# Nanobody mutations at the surface of a Gilliamella IS3 family transposase

Target, an IS3 family transposase sequence from an unclassified Gilliamella: NHSVTITMSCAIVGLSRCAYYYKPKLQDDSVIILVLNAITERHLRWGFPKCFNRIRKLGYQWNRKRVYRVYCELK

Starting nanobody: DVQLVESGGGLVQPGGSLRLSCAASGRTSNAAGEGWFRQAPGKEREFVVAILWSGTTYDAVSLEGRFTISRDNAKNTVYLQINSLRPEDTAVYYCASLAAYDSPSGYVEFKPLYWGQGTLVTVSS

Backbone model:
Amino acid sequence: NHSVTITMSCAIVGLSRCAYYYKPKLQDDSVIILVLNAITERHLRWGFPKCFNRIRKLGYQWNRKRVYRVYCELK
Amino acid sequence: DVQLVESGGGLVQPGGSLRLSCAASGRTSNAAGEGWFRQAPGKEREFVVAILWSGTTYDAVSLEGRFTISRDNAKNTVYLQINSLRPEDTAVYYCASLAAYDSPSGYVEFKPLYWGQGTLVTVSS
Repeated sequence: NHSVTITMSCAIVGLSRCAYYYKPKLQDDSVIILVLNAITERHLRWGFPKCFNRIRKLGYQWNRKRVYRVYCELK
Repeated sequence: DVQLVESGGGLVQPGGSLRLSCAASGRTSNAAGEGWFRQAPGKEREFVVAILWSGTTYDAVSLEGRFTISRDNAKNTVYLQINSLRPEDTAVYYCASLAAYDSPSGYVEFKPLYWGQGTLVTVSS
């Protein structure tokens, strides 16, 4: 896993032309993947709502859309 | 990163009680909770007890319920209450931030993400 920093120049005076901005680090989905794989391996017939409910019962606070994206990528 | 600082260790007599504290600097989204492990001289680090952010607790059956975990969210601190101390409880006690996931056999397994530096508990015989 590595970070890629992309900087774009920011034209601050007058018209905005280019912006330097700090590109956020890639999100680390490794734990979500671990947890979802474990859930689906044990519950072959569960769809996303049941998997997400289990994730919440374990205590995770991940955004539902983020978990859904990872869920779909694993299919 | 999360920093975990244990305190409360020391020398106690058999049959006594001790409360350990674990102050956390923050909370990572990859953690489901916190837990306590211990390492006695010459032995591997072993699971003692965990508390998930859901409030569910897990404890090692071999410790016969003598170890109780609790959490104070306002202080971002987790506690380990140890009762009826025995000489074999002598160990370095570690707090850990934990990921949790279901094993194929239906148990919950824990993956430590961050460790504290440990606090020594010595039970004199």

The site spans the target's helical residues Val31, Leu34, Val35, Ala38, Ile39, Arg42, Arg54, Lys57, Leu58 and Arg66, and its loop residues Asp28, Gly59, Tyr60 and Trp62. Numbering is sequential along each chain, and all mutations are in the binder. Structures and effects come from a prediction model and may not reflect real binding. Each step is compared with the current lead, initially the starting nanobody.

## CDR1 and the surrounding loops

Step 1. Put simply, Asn30 to Asp is predicted to make the binder stick much less tightly. This CDR1 asparagine rests against the target's Val31. The aspartate adds negative charge with little change in shape, but the variant cannot be placed reliably, so its contacts are unknown.

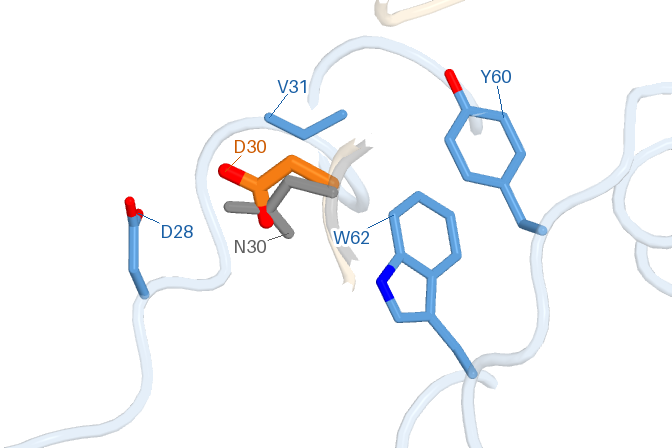
Asn30 to Asp overlaid on the earlier pose near target Val31 and Trp62, with the old side chain gray, the new one orange and target residues blue. In every panel, a dashed line is a polar contact in that particular model; only those that persist from model to model count as bonds in the text.

Step 2. With Asn30 to Asp, Ser54 to Asn and Leu98 to Val, the modelled grip is far worse. Ser54 in CDR2 hydrogen-bonds to the target's Lys57 backbone, while Leu98 in CDR3 has no steady contact. The pose is uncertain, and Asp30 alone could account for the loss.

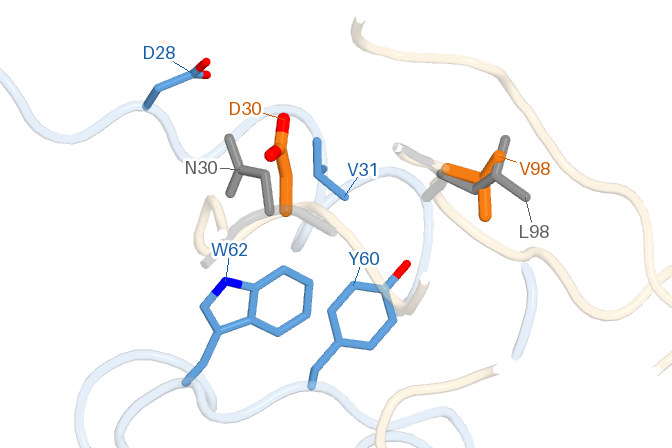
Asn30 to Asp and Leu98 to Val on the earlier pose, with target Val31 and Trp62.

Step 3. Introduced together, Asn30 to Asp, Ala32 to Tyr and Asp102 to Asn give a severely compromised predicted affinity. Tyrosine adds bulk where CDR1 meets the target's Tyr60, and asparagine removes the charge for CDR3's salt bridge to target Arg54. No dependable pose emerges, and the effects cannot be separated.

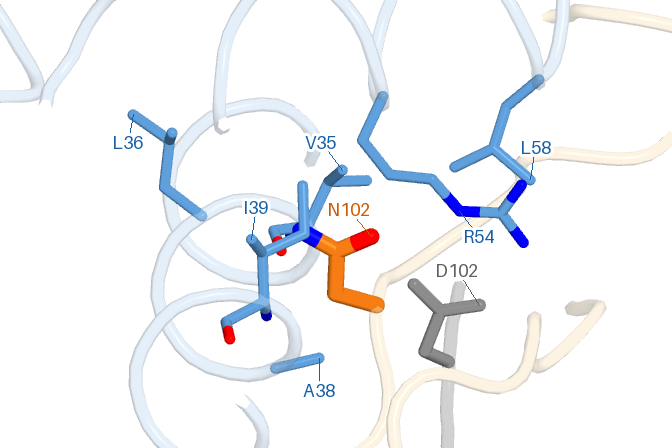
Asp102 to Asn on the earlier pose, near target Arg54 and Leu58.

Step 4. Tyr107 to Ser is expected to make the binder stick more tightly. Neither residue at this CDR3 position touches the target steadily, so contacts do not explain the gain. Removing the ring may alter how the loop settles. This variant becomes the current lead.

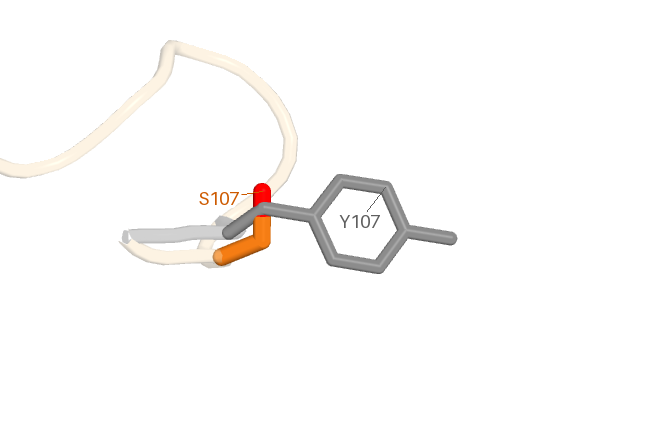
Tyr107 to Ser, with no target residue close enough to draw.

Step 5. With Asn30 to Asp added to the Ser107 lead, the predicted grip is far worse. The model again cannot place the binder, so Ser107 is not enough to accommodate the charge near target Val31.

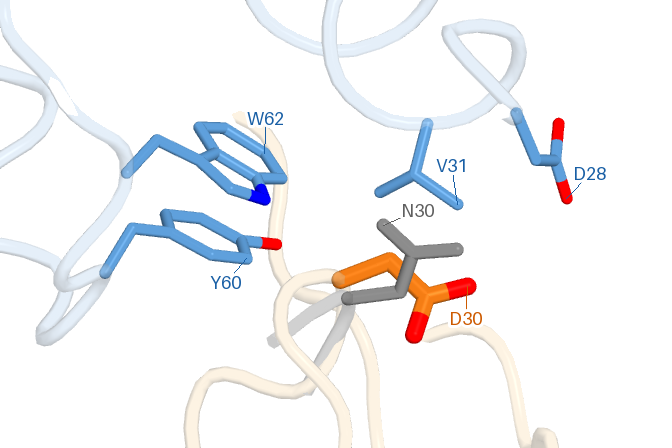
Asn30 to Asp on the earlier pose, near target Asp28 and Val31.

Step 6. Introduced into CDR1, Arg27 to His leaves predicted affinity roughly conserved. Arginine hydrogen-bonds to the target's Gly59 backbone, whereas the shorter histidine makes no lasting contact. That bond appears dispensable, though the lead retains Arg27.

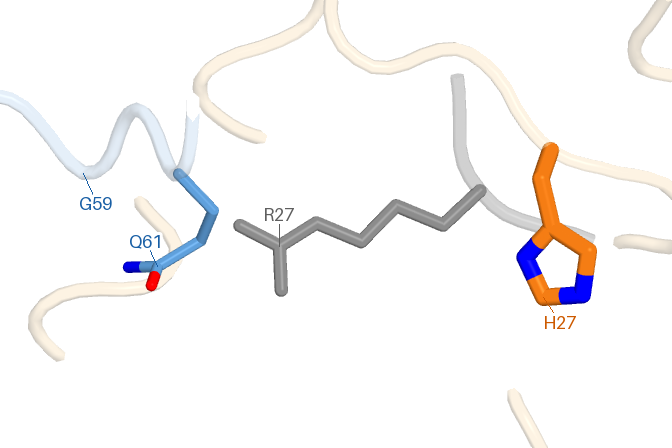
Arg27 to His beside target Gly59 and Gln61.

Step 7. Put simply, Asn30 to Gly greatly loosens modelled binding. Asparagine lies against the target's Val31, but glycine only grazes Val31, Tyr60 and Trp62. Lost packing and a more flexible loop may both contribute.

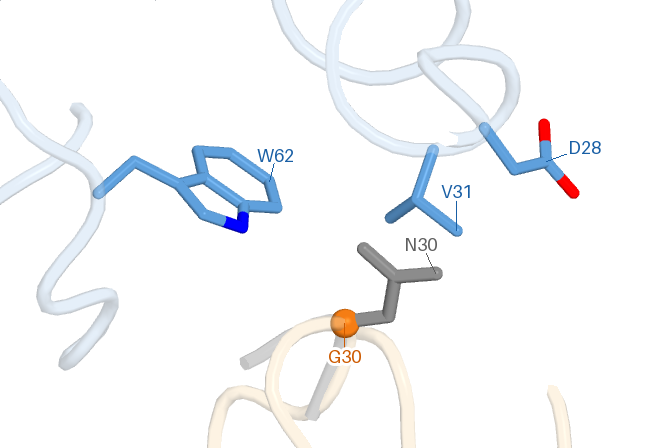
Asn30 to Gly near target Asp28, Val31 and Trp62.

Step 8. With Ala32 to Lys, Ala100 to Phe and Gly106 to His, the binder is predicted to grip far worse. Ala32 contacts the target's Tyr60, Ala100 bonds to it through the backbone, and Gly106 brushes target Arg42. Larger side chains may crowd these positions, although no reliable pose shows this.

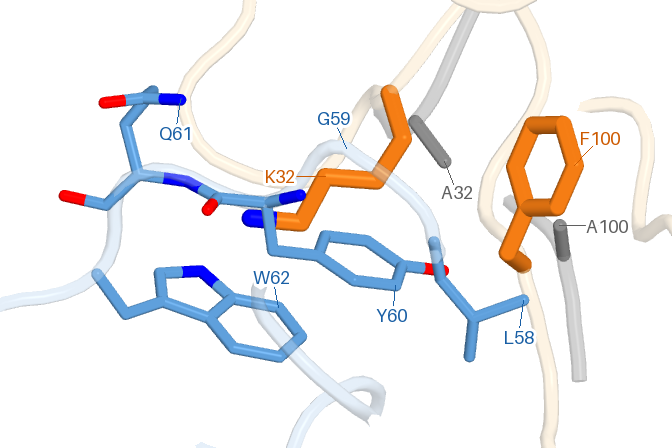
Ala32 to Lys and Ala100 to Phe on the earlier pose, around target Tyr60.

Step 9. Introduced together, Asn30 to Asp, Ser54 to Asn and Glu109 to Ser improve predicted affinity. Asp30 keeps the contact with target Val31 and adds a hydrogen bond to Trp62. Asn54 preserves the bond to the target's Lys57 backbone, and CDR3 position 109 has no steady contact before or after. Losing Glu109 might offset the new negative charge, but no mutation can take sole credit. All three join Ser107 in the current lead.

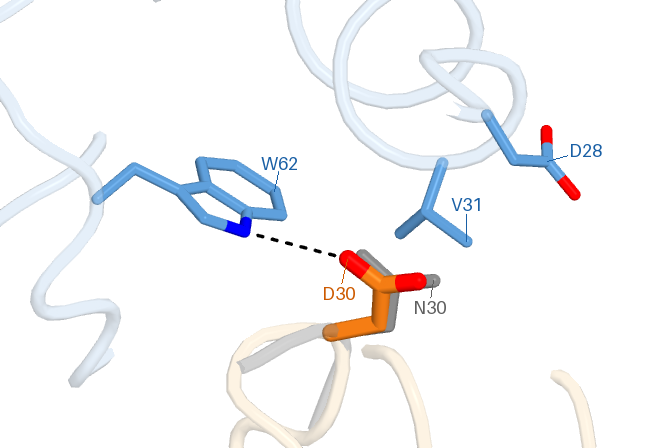
Asn30 to Asp near target Val31 and Trp62.

## CDR2 and the contacts on either side

Step 10. Asn54 to His is expected to make the binder stick much less tightly. The bond to the target's Lys57 backbone, which both serine and asparagine supply, may be harder to form with a bulkier ring. The variant's placement is too uncertain to tell.

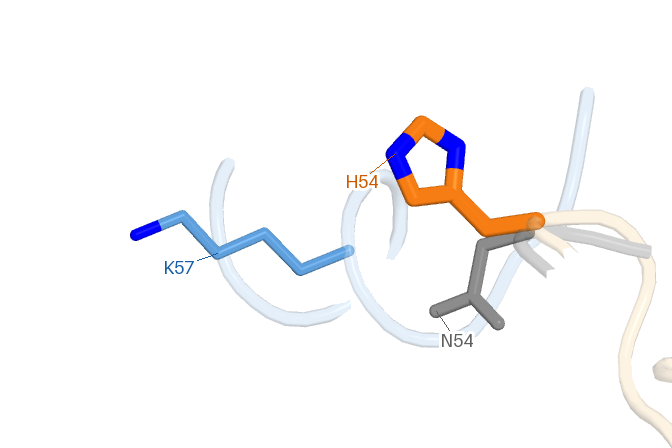
Asn54 to His on the earlier pose, beside target Lys57.

Step 11. With Leu52 to Val, Asn54 to Trp and Gly106 to Asp, the computed grip is far worse. In the lead, Leu52 and Gly106 only skim the target's Leu58 and Arg42, respectively. Another ring at position 54 is a plausible cause, but it is not isolated and the pose is unresolved.

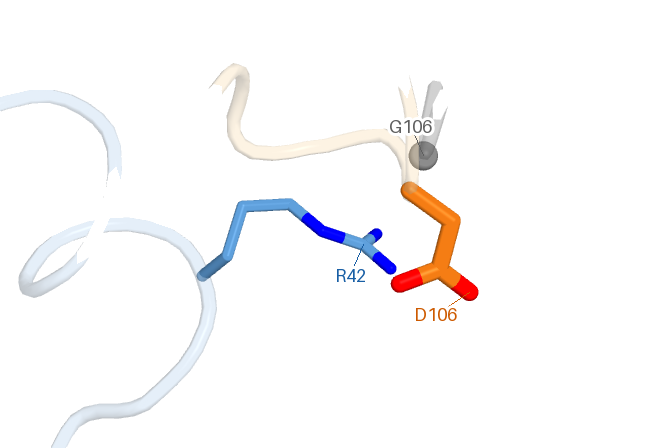
Gly106 to Asp on the earlier pose, beside target Arg42.

Step 12. Introduced into the lead, the reversion Asp30 to Asn gives about the same predicted affinity. Contact with target Val31 persists, while the hydrogen bond to Trp62 disappears. The gain in step 9 therefore probably comes from Asn54, Ser109 or both. The lead keeps Asp30.

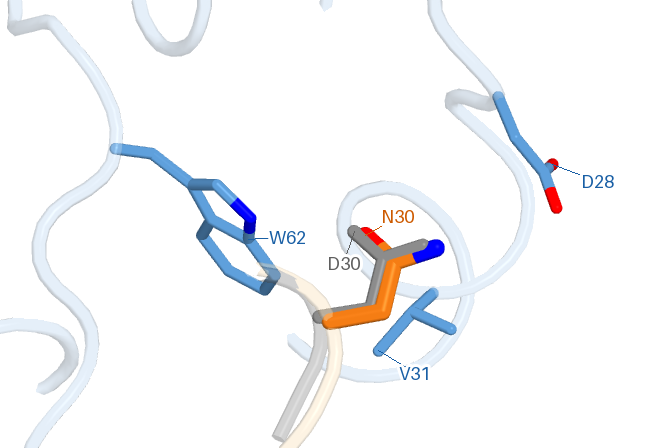
Asp30 to Asn near target Val31 and Trp62.

Step 13. Put simply, Trp53 to Arg, Leu98 to Val and Lys111 to Gln greatly weaken modelled binding. Trp53 in CDR2 lightly touches target Gly59, Lys111 in CDR3 grazes target Leu34, and Leu98 has no steady contact. The variant has no trustworthy pose, and such sparse contacts do not explain the loss.

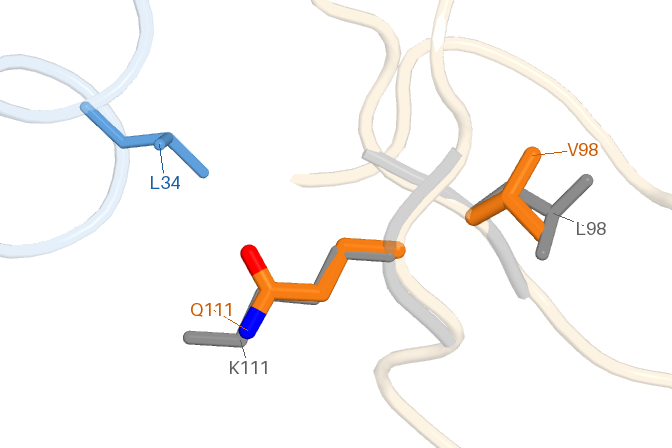
Lys111 to Gln and Leu98 to Val on the earlier pose, with target Leu34.

## The helical face and the Trp62 region

Step 14. With Tyr101 to Thr, the predicted grip is far worse. This CDR3 tyrosine covers the target's Leu34, Val35 and Ala38. Threonine still reaches Leu34 and Val35 but loses Ala38, suggesting that it is too small for this hydrophobic patch.

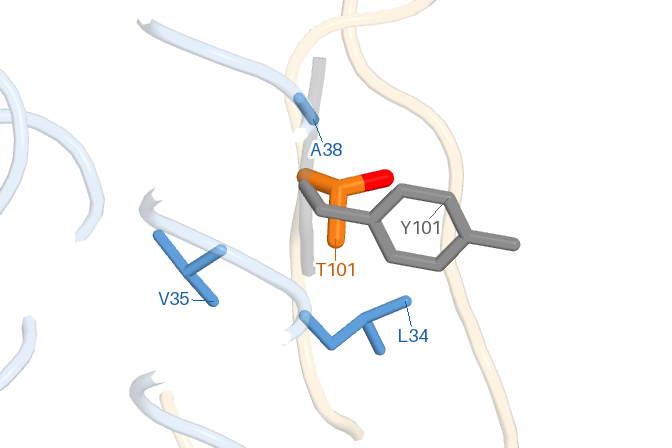
Tyr101 to Thr against target Leu34, Val35 and Ala38.

Step 15. Introduced together, Ser29 to Thr, Ala31 to Leu and Pro104 to Tyr sharply reduce predicted affinity. Ser29 and Pro104 make backbone hydrogen bonds to the target's Trp62 and Arg42, respectively, and Ala31 brushes its Tyr60. Added bulk or loss of the rigid proline could distort the loops, but the pose is undetermined.

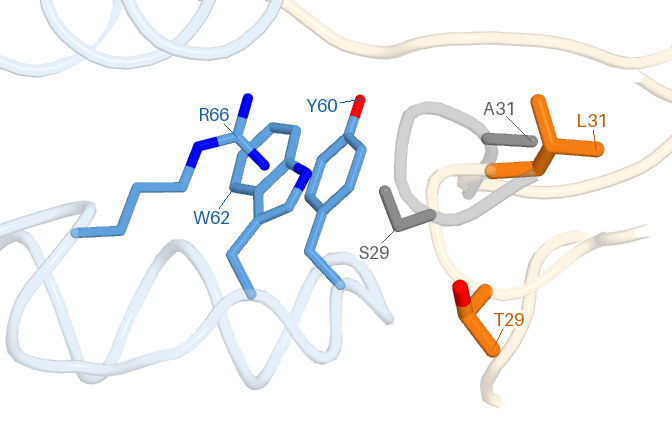
Ser29 to Thr and Ala31 to Leu on the earlier pose, near target Tyr60, Trp62 and Arg66.

Step 16. Tyr101 to Trp is expected to make the binder stick much less tightly. Tryptophan retains the contacts with target Leu34, Val35 and Ala38, and binder Leu52 now rests against target Leu58. Contacts thus do not explain the loss. Taken with threonine, this suggests that tyrosine's particular shape or hydroxyl matters.

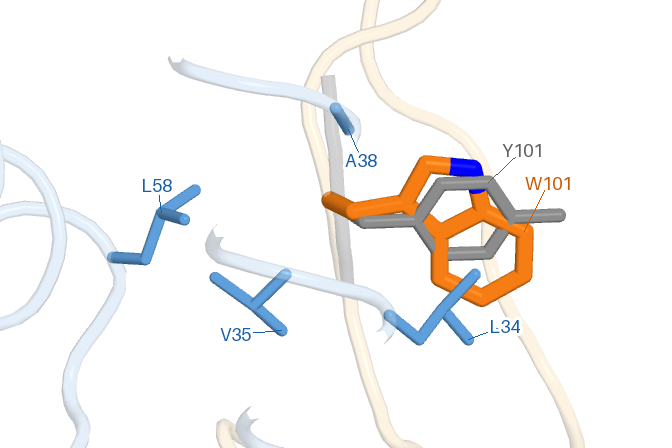
Tyr101 to Trp among target Leu34, Val35, Ala38 and Leu58.

Step 17. With Ala99 to Tyr, Ala100 to Gln and Asp102 to Thr, the modelled grip is far worse. Larger residues replace CDR3 alanines lying near the target's Val31 and Tyr60, and threonine cannot form the salt bridge to its Arg54. Either crowding or lost charge could matter, as no pose is well supported.

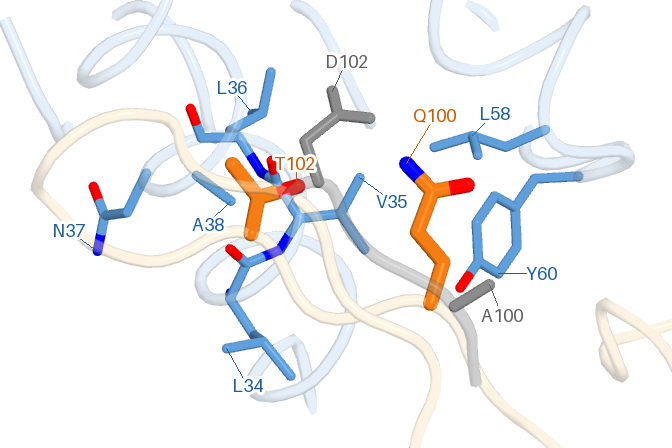
Ala100 to Gln and Asp102 to Thr on the earlier pose, near target Val35, Leu58 and Tyr60.

Step 18. Introduced into the lead, Asp30 to His lowers predicted affinity. Histidine keeps contact with target Val31, loses the bond to Trp62, and instead lies against Asp28 and bonds to its backbone. Because asparagine also lacks the Trp62 bond, the ring's fit is the likelier problem.

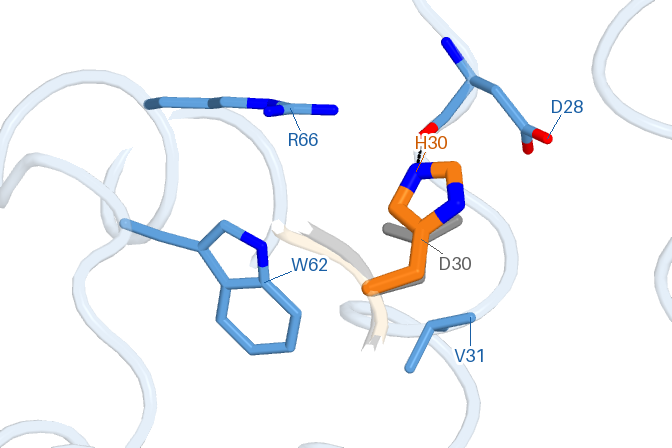
Asp30 to His near target Asp28, Val31 and Trp62, with the old binder laid onto the new pose.

Step 19. Put simply, Thr28 to Asp, Ser29 to Ala and Thr56 to Asn greatly loosen predicted binding. Thr28 in CDR1 and Thr56 in CDR2 have no steady target contact, and alanine could in principle keep Ser29's backbone bond to target Trp62. The variant cannot be positioned reliably, and the cause remains unclear.

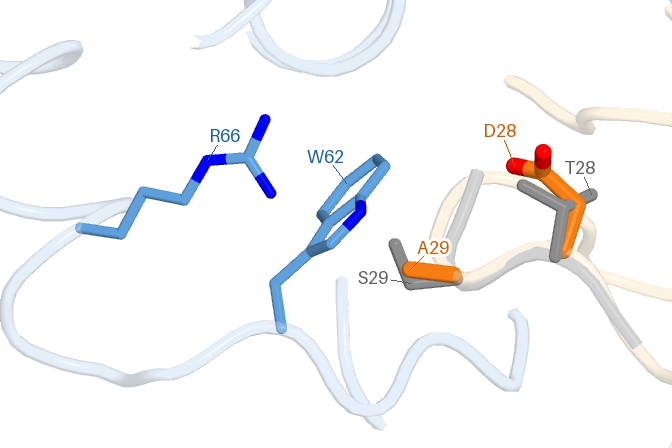
Ser29 to Ala and Thr28 to Asp on the earlier pose, near target Trp62 and Arg66.

## The interface as a whole

The best design is the lead from step 9, carrying Asp30, Asn54, Ser107 and Ser109. It has a confidently modelled interface and is predicted to bind far better than the starting nanobody.

Final sequence: DVQLVESGGGLVQPGGSLRLSCAASGRTSDAAGEGWFRQAPGKEREFVVAILWNGTTYDAVSLEGRFTISRDNAKNTVYLQINSLRPEDTAVYYCASLAAYDSPSGSVSFKPLYWGQGTLVTVSS

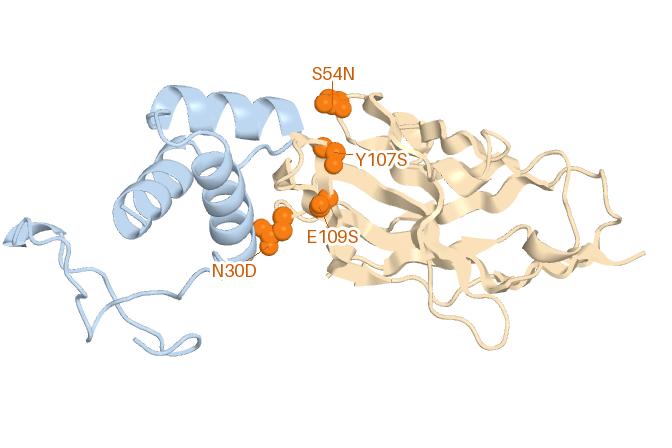
The final complex, with the target pale blue, the binder pale orange and side chains that differ from the start as orange spheres.

The predictions favor tyrosine at binder position 101, over the target's Leu34, Val35 and Ala38, and a compact polar side chain at 54, bonding to its Lys57 backbone. Position 30, against target Val31, suits asparagine, or aspartate in the background containing Asn54 and Ser109. Serines at 107 and 109 belong to the favored design despite making no steady contact.

The modelled interface also retains Asp102's salt bridge to target Arg54, small alanines at 32 and 100 beside target Tyr60, and backbone bonds from Ser29 and Pro104 to target Trp62 and Arg42. These positions change only in combinations, so their individual requirements are less certain. The clearest choices to avoid, according to the predictions, are threonine or tryptophan at 101, histidine at 54, and glycine or histidine at 30.